# Shaping an antibody against an Ig domain from Photobacterium aquimaris

How does an antibody grip a surface made mostly of polar side chains and exposed backbone? This site on an Ig domain-containing protein from Photobacterium aquimaris posed that problem. Its loops were rich in asparagine and charged residues, groups that water already serves well, while its strands offered modest nonpolar patches around isoleucine and tyrosine. Every structure and effect described here was computed, and none was measured.

Target sequence: MKPDVKPNNKPEISNVIYTLNNTPPWLSINSTTGLLSGTPLENNIGISNFNIIVSDGKYSVSQPISLTITANTA

Starting antibody Fv: VH: QVQLVQSGAEVKKPGASVKVSCKASGYTFTNSFMHWVRQAPGQGLEWMGWIMPAVGYANYTQMFQGRVTMTRDTSISTAYMEVSRLRSDDTAVYYCARSNGDPEYDEGFDVWGKGTTVTVSS VL: QSALTQPPSASGSPGQSVTISCTGTSSDIGDYDDVSWYQQHPGKAPKLMIYEVSKRPSGVPDRFSGSKSGNTASLTVSGLQAEDEADYYCSSYAGGGQWVFGGGTKLTVL

Here is the predicted structure of the unmutated complex.
Amino acid sequence: MKPDVKPNNKPEISNVIYTLNNTPPWLSINSTTGLLSGTPLENNIGISNFNIIVSDGKYSVSQPISLTITANTA
Amino acid sequence: QVQLVQSGAEVKKPGASVKVSCKASGYTFTNSFMHWVRQAPGQGLEWMGWIMPAVGYANYTQMFQGRVTMTRDTSISTAYMEVSRLRSDDTAVYYCARSNGDPEYDEGFDVWGKGTTVTVSS
Amino acid sequence: QSALTQPPSASGSPGQSVTISCTGTSSDIGDYDDVSWYQQHPGKAPKLMIYEVSKRPSGVPDRFSGSKSGNTASLTVSGLQAEDEADYYCSSYAGGGQWVFGGGTKLTVL
């Protein structure tokens, strides 16, 4: 659900910001684009669960994300 | 009962800083936005910005030219607003106000603090 | 100078109706259905009277109503009572995480 969309409103594209909640310390998000970036630590293989918070300053929604870290192949 | 309790009146000199607090009770502090709105004597309401208490992200009006900082302490359900490099025209009552942020139950700025008077005089 | 334009004053007699206008742009009132109206008595904090253009919070009498057309929102107070004498402010979402207020209207009950 987009923050600007309501049951009786027309659909709109609006500027939103992206933030992270409960993330591992190596992970960051570009607040404008929503792109996740970071380099997992060695031995961080496994599942990380966190939330992306999307907001336009009027509404805010939380999207749970499950990220699986696998080893690079040589 | 949902309530916002603000810190007491402040008298400051030009060039100083002031930090106003706003303690929330009766609802989950991290499930909403906290806004700051000021009102100079005899003037209208002026929106200053908001913070998302869950994550600490803040958004400000451009009019304050980087002089305003909004923060919070979730352990005591308290929002803060600081104005630096105070000028005499920063004399105002400063309000905190909650907005819900839930698209299903949005009710505008539905709960307001009583205001904190900040006087900036030489 | 406010981002939304309201008349500085309005008046009516008890029992009459008064409409207060709030004019913005396509970038706020025109594009968004997030207009709110606030009542402020002297020395008091503002109180939310209308949100989302036309909705009333619990406890606000139905003689307060809101609407919009194009870039202009309106608050109508019908059945005026002495206690309605106050300042009234509109506000709107303005995109980009920004909110704006009107300059306020002093309503006098004659």
């Amino acid at each position: 659900m987009k923050p600007d969309v309501k049951p009786n409103n027309k659909p709109e594209i609006s500027n939103v910001i992206y933030t992270l909640n409960n993330t591992p310390p190596w992970l960051s998000i570009n607040s404008t684009t929503g792109l996740l970036s970071g380099t997992p630590l060695e031995n961080n293989i496994g599942i990380s669960n966190f939330n992306i918070i999307v907001s336009d300053g009027k509404y805010s929604v939380s999207q749970p994300i499950s990220l699986t870290i696998t080893a690079n192949t040589a | 009962q949902v309530q916002l309790v603000q810190s007491g009146a402040e008298v400051k000199k030009p060039g100083a800083s002031v930090k106003v607090s706003c303690k929330a009770s009766g609802y989950t502090f991290t499930n909403s936005f906290m806004h700051w709105v000021r009102q100079a004597p005899g003037q209208g309401l002026e929106w200053m910005g908001w913070i998302m208490p869950a994550v600490g992200y803040a958004n400000y009006t451009q009019m304050f030219q980087g002089r305003v900082t909004m923060t919070r302490d979730t352990s005591i359900s308290t929002a803060y607003m600081e104005v630096s490099r105070l000028r005499s025209d920063d004399t105002a009552v400063y309000y905190c106000a909650r907005s819900n942020g839930d698209p299903e139950y949005d009710e505008g700025f539905d709960v307001w603090g009583k205001g904190t008077t900040v006087t900036v005089s030489s | 100078q406010s981002a939304l334009t309201q008349p500085p004053s309005a008046s009516g007699s008890p029992g009459q109706s008064v409409t207060i206008s709030c004019t913005g742009t396509s970038s706020d009132i025109g594009d968004y259905d997030d207009v709110s109206w606030y009542q402020q008595h002297p020395g008091k904090a503002p109180k939310l009277m209308i949100y989302e253009v036309s909705k009333r919070p619990s406890g606000v009498p139905d003689r307060f109503s809101g609407s919009k057309s194009g870039n202009t929102a309106s608050l109508t107070v019908s059945g005026l009572q002495a206690e309605d004498e106050a300042d009234y402010y509109c506000s709107s979402y303005a995109g980009g995480g920004q909110w704006v207020f009107g300059g306020g209207t002093k309503l006098t009950v004659l």

Residues are numbered sequentially along each chain. Each mutant was made from the best design so far, the incumbent, and compared with it.

In the starting model, the target stretch from Asp56 to Ser60 lay against heavy Phe33 and Trp50, the CDR-H3 loop and the light chain, whose Asp34 formed a salt bridge with target Lys58. CDR-H2 also covered the target strand bearing Ile17, Thr19 and Asn21.

## CDR-L1 and the heavy loops along the strands

Light D33T, in CDR-L1, left the ranking about the same. Neither aspartate nor threonine kept a steady contact with the target, which probably explains why the lost charge mattered little. The starting design remained the incumbent.

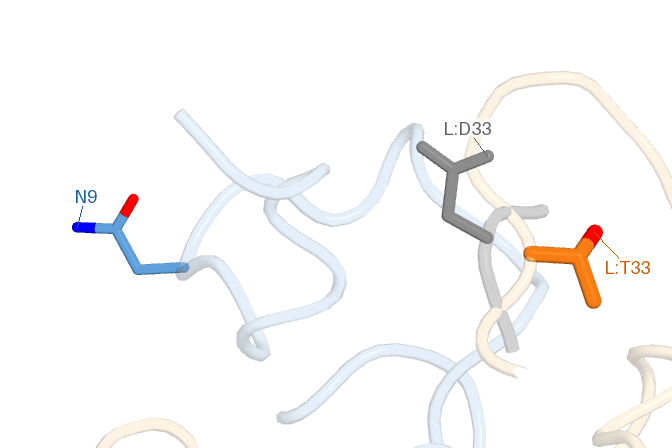
Light D33T is shown near target Asn9, with the old side chain gray, the new one orange and the target blue. Here and below, any dashes link polar atoms that lie close in one sampled model; some don't hold up in repeat predictions, and the text doesn't count them.

Heavy Y57S in CDR-H2, paired with light Y32W in CDR-L1, was predicted to weaken binding. Heavy Tyr57 had rested on target Ile17 and Thr19, whereas light Tyr32 had only grazed target Lys58. The mutant could not be placed reliably, so its contacts were unknown. Serine may have been too small to cover the strand, but the bulkier tryptophan could also have contributed.

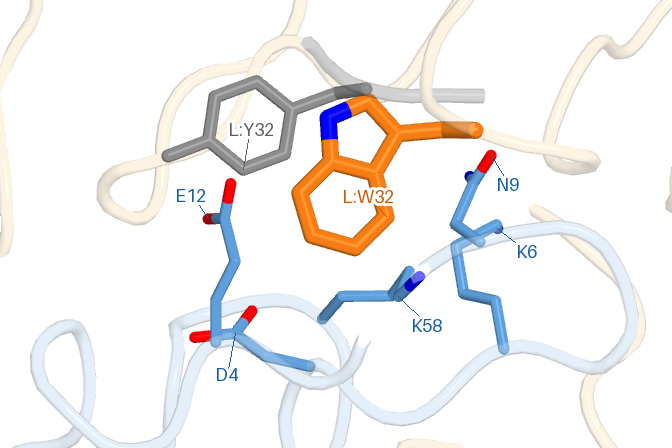
Light Y32W is shown with target Asp4, Lys6, Asn9, Glu12 and Lys58.

With heavy D102E, in CDR-H3, the modelled interaction was essentially unchanged. The mutation kept the charge and added a methylene group, and both side chains merely brushed target Tyr59. It was not retained.

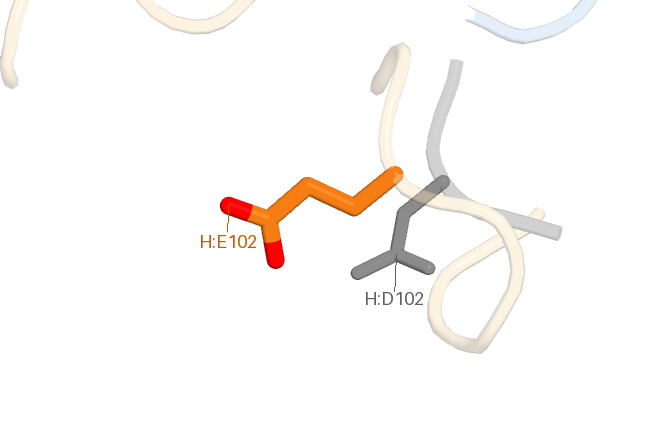
Heavy D102E is shown with no target residue close enough to draw.

The mutant combining heavy V55T and heavy G101S ranked level with the incumbent and was set aside. Heavy Val55 had touched target Thr19 and Asn21, while the similarly shaped but more polar threonine touched only Thr19. Heavy Ser101 preserved glycine's hydrogen bond to target Ser60, a link between backbones that needs no particular side chain. Heavy Phe33 lost its contact with that serine, without an evident net cost.

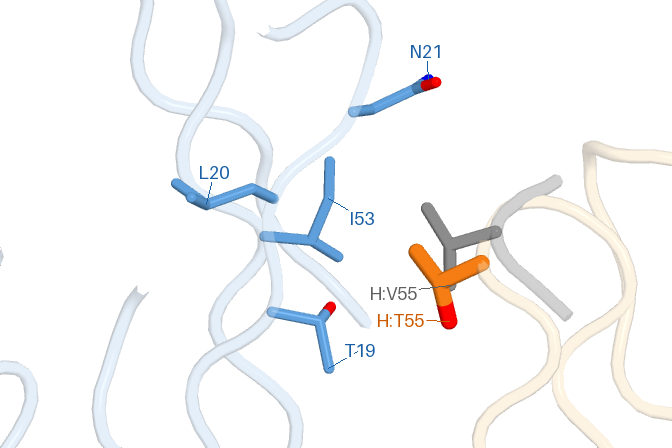
Heavy V55T is shown with target Thr19, Leu20, Asn21 and Ile53.

## The antibody's aromatic side chains

Light Y93F, in CDR-L3, was computed to be about neutral. The tyrosine had hydrogen-bonded to the backbone of target Asp56 and leaned on target Asp56 and Lys58. Phenylalanine, lacking the hydroxyl, lost that bond but lay against target Gly57 and Lys58. The bond may have been worth little more than one to water. The incumbent kept its tyrosine.

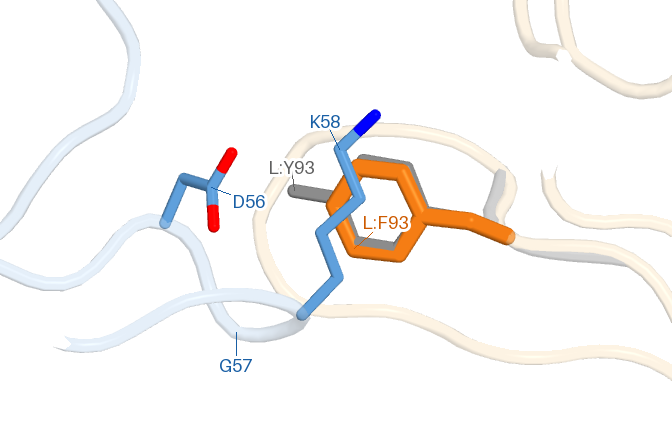
Light Y93F is shown with target Asp56, Gly57 and Lys58, with the old binder laid onto the new pose.

Heavy F33I in CDR-H1, together with light Y32K, ranked worse. The ring of heavy Phe33 had spanned target Gly57, Lys58, Tyr59 and Ser60, and light Tyr32 had sat at the edge of target Lys58. No dependable arrangement emerged for the mutant. A branched isoleucine might cover that stretch poorly, and the new lysine might repel the target's, but the two effects could not be separated.

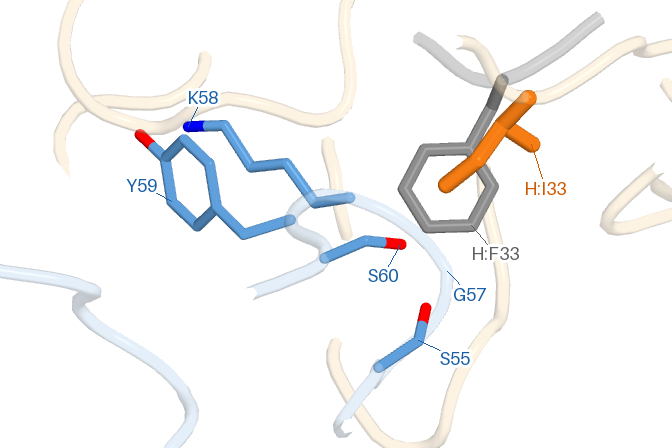
Heavy F33I is shown with target Ser55 and Gly57 through Ser60.

When heavy F33M was made alone, the modelled interaction got weaker. Methionine's position against the target was uncertain, leaving no new contacts to compare. Because it is hydrophobic and nearly as large as phenylalanine, the result suggested that the flat, rigid shape of the ring mattered along target Gly57 to Ser60.

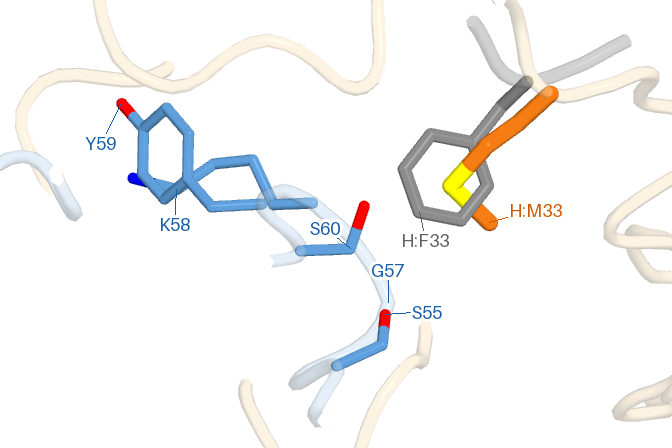
Heavy F33M is shown with target Ser55 and Gly57 through Ser60.

Combining heavy Y57M with heavy D102E was computed to be unfavorable. The complex was too uncertain to show what replaced the tyrosine's contacts with target Ile17 and Thr19, or the aspartate's glancing one with target Tyr59. Since D102E alone had been neutral, Y57M was the likelier cause, perhaps because a flexible chain covers a strand less well than a ring. The starting design still stood.

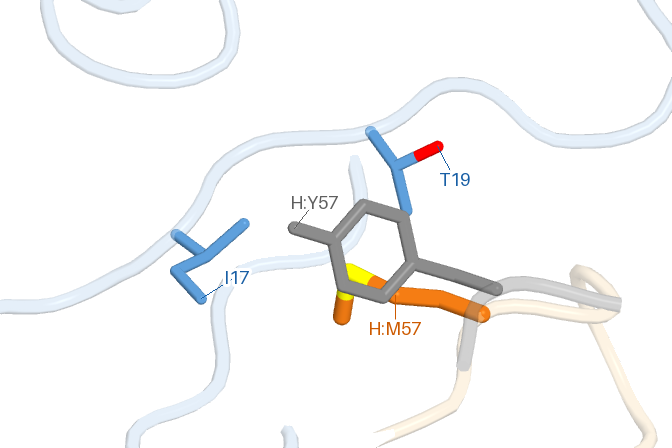
Heavy Y57M is shown with target Ile17 and Thr19.

## Around target Gly57, Lys58 and Tyr59

Heavy D106F, in CDR-H3, was predicted to strengthen binding. Both the old and the new residue lay against target Tyr59, so the partner stayed the same while the chemistry changed. A carboxylate is costly to strip of water beside an aromatic ring, whereas phenylalanine offers a broad nonpolar face. That better match plausibly explained the gain, and this mutant became the incumbent.

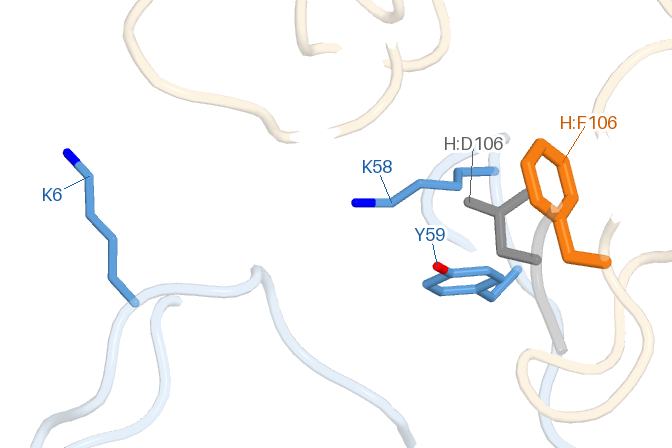
Heavy D106F is shown with target Lys6, Lys58 and Tyr59.

On that background, light W99G, in CDR-L3, ranked far worse. The tryptophan had hydrogen-bonded to the backbone of target Gly57 and pressed against target Lys58. Glycine has neither the indole's donor nor its surface, and the mutant had no trustworthy docked position. A cavity and a looser loop were both possible causes.

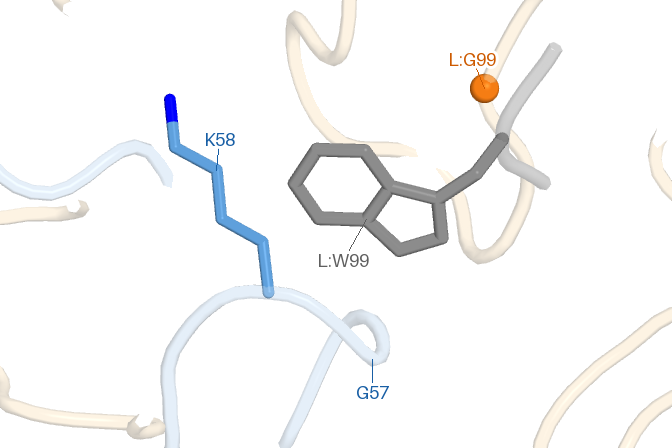
Light W99G is shown with target Gly57 and Lys58.

Heavy F33V made the modelled interaction much weaker. No reliable contacts could be assigned to valine, which was probably too short to cover target Gly57, Lys58 and Tyr59 as the ring had. Like the isoleucine and methionine mutants, it suggested that hydrophobicity alone was insufficient here.

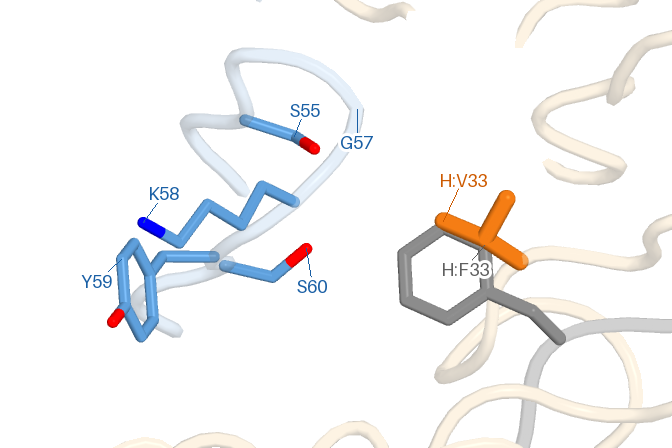
Heavy F33V is shown with target Ser55 and Gly57 through Ser60.

## The target's Ile17 strand and neighboring loops

Heavy Y57D was computed to be strongly unfavorable. It put a short, charged side chain in place of the ring that had covered target Ile17 and Thr19, and the binding geometry became uncertain. Every mutant lacking this tyrosine had fallen behind, consistent with a need for its broad surface. A charge beside isoleucine may have added a further penalty.

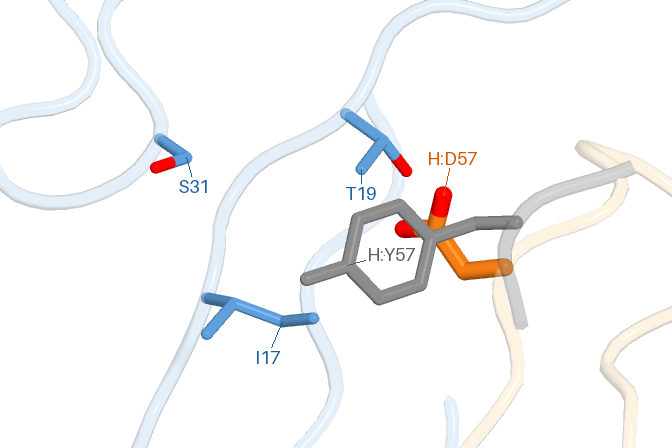
Heavy Y57D is shown with target Ile17, Thr19 and Ser31.

Light G97R, in CDR-L3, ranked better. Glycine had made a backbone-to-backbone hydrogen bond with target Asp56. Arginine instead bonded to the backbone of target Ser14 and Asn15 and lay along target Asn15, Ile17, Asp56 and Gly57. The backbone of neighboring light Gly96 also gained a hydrogen bond to target Asn15. A long side chain tipped with donors suits exposed carbonyls, and that reach probably helped. G97R joined heavy D106F in the incumbent.

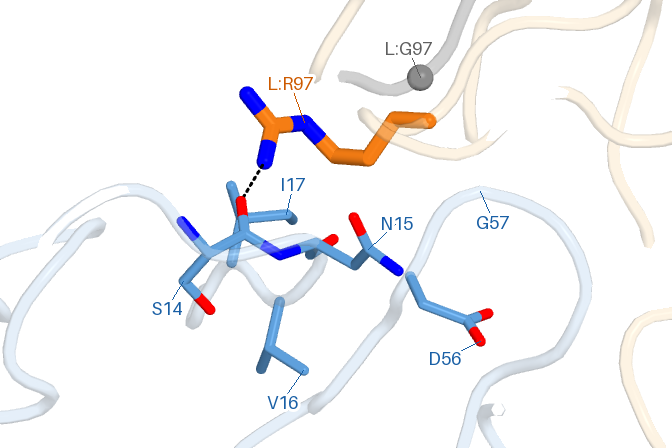
Light G97R is shown with target Ser14 through Ile17, Asp56 and Gly57.

Heavy M52L with light G96S produced no appreciable change in predicted binding. Heavy Met52 had rested on target Ser55, while leucine only skimmed target Ile53, Ser55 and Ser60. Light Ser96 kept the backbone hydrogen bond to target Asn15, and heavy Pro103 picked up a contact with target Met1. Small gains and losses may have cancelled, and neither mutation was carried forward.

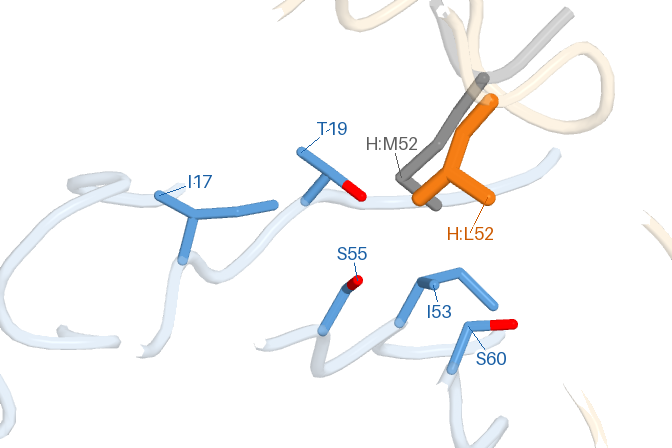
Heavy M52L is shown with target Ile17, Thr19, Ile53, Ser55 and Ser60.

With heavy A54I and light Y32R, the modelled interaction got stronger. In CDR-H2, alanine had scarcely reached target Asn21, and the larger isoleucine settled against it. Light Tyr32, which in the incumbent lay on target Asp4, gave way to an arginine that formed a salt bridge with target Glu12, though close to the like charge of target Lys58. Heavy Pro103 gained a contact with target Asn9, while light Arg97 stopped packing against target Asn15 and Gly57. The added bulk, the charge pair or both could have accounted for the gain. Both mutations were kept.

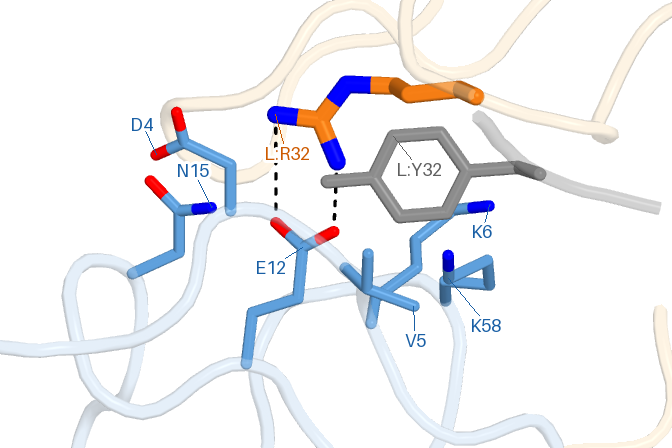
Light Y32R is shown with target Asp4, Val5, Lys6, Glu12, Asn15 and Lys58.

## The whole interface

The best design carried heavy A54I and D106F with light Y32R and G97R. It ranked far better than the start, and its interface was predicted with moderate confidence.

Final antibody Fv: VH: QVQLVQSGAEVKKPGASVKVSCKASGYTFTNSFMHWVRQAPGQGLEWMGWIMPIVGYANYTQMFQGRVTMTRDTSISTAYMEVSRLRSDDTAVYYCARSNGDPEYFEGFDVWGKGTTVTVSS VL: QSALTQPPSASGSPGQSVTISCTGTSSDIGDRDDVSWYQQHPGKAPKLMIYEVSKRPSGVPDRFSGSKSGNTASLTVSGLQAEDEADYYCSSYAGGRQWVFGGGTKLTVL

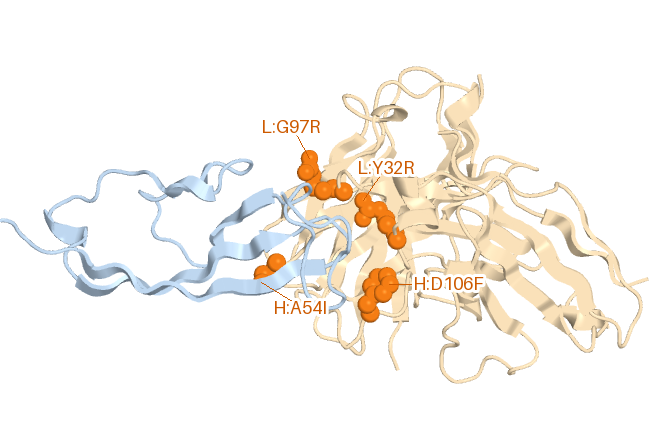
The final complex is shown with the target pale blue, the binder pale orange and the side chains that differ from the start as orange spheres.

The predictions favored aromatic cover over target Gly57 to Tyr59: phenylalanine at heavy 33, tryptophan at light 99, and phenylalanine rather than aspartate at heavy 106. They also favored tyrosine at heavy 57 over target Ile17 and Thr19. Heavy Trp50 and the salt bridge from light Asp34 to target Lys58 persisted, but were never varied.

Around that core, they favored side chains with reach. Arginine at light 97 supplied donors to the target backbone near Asn15. Isoleucine at heavy 54, against target Asn21, and arginine at light 32, beside target Glu12, were supported only as a pair. Conservative changes at the fringe, or ones that preserved a backbone hydrogen bond, made little difference. The changes to avoid, by these predictions, were those that traded the rings at heavy 33, heavy 57 or light 99 for smaller or more flexible residues, or put a negative charge beside target Ile17.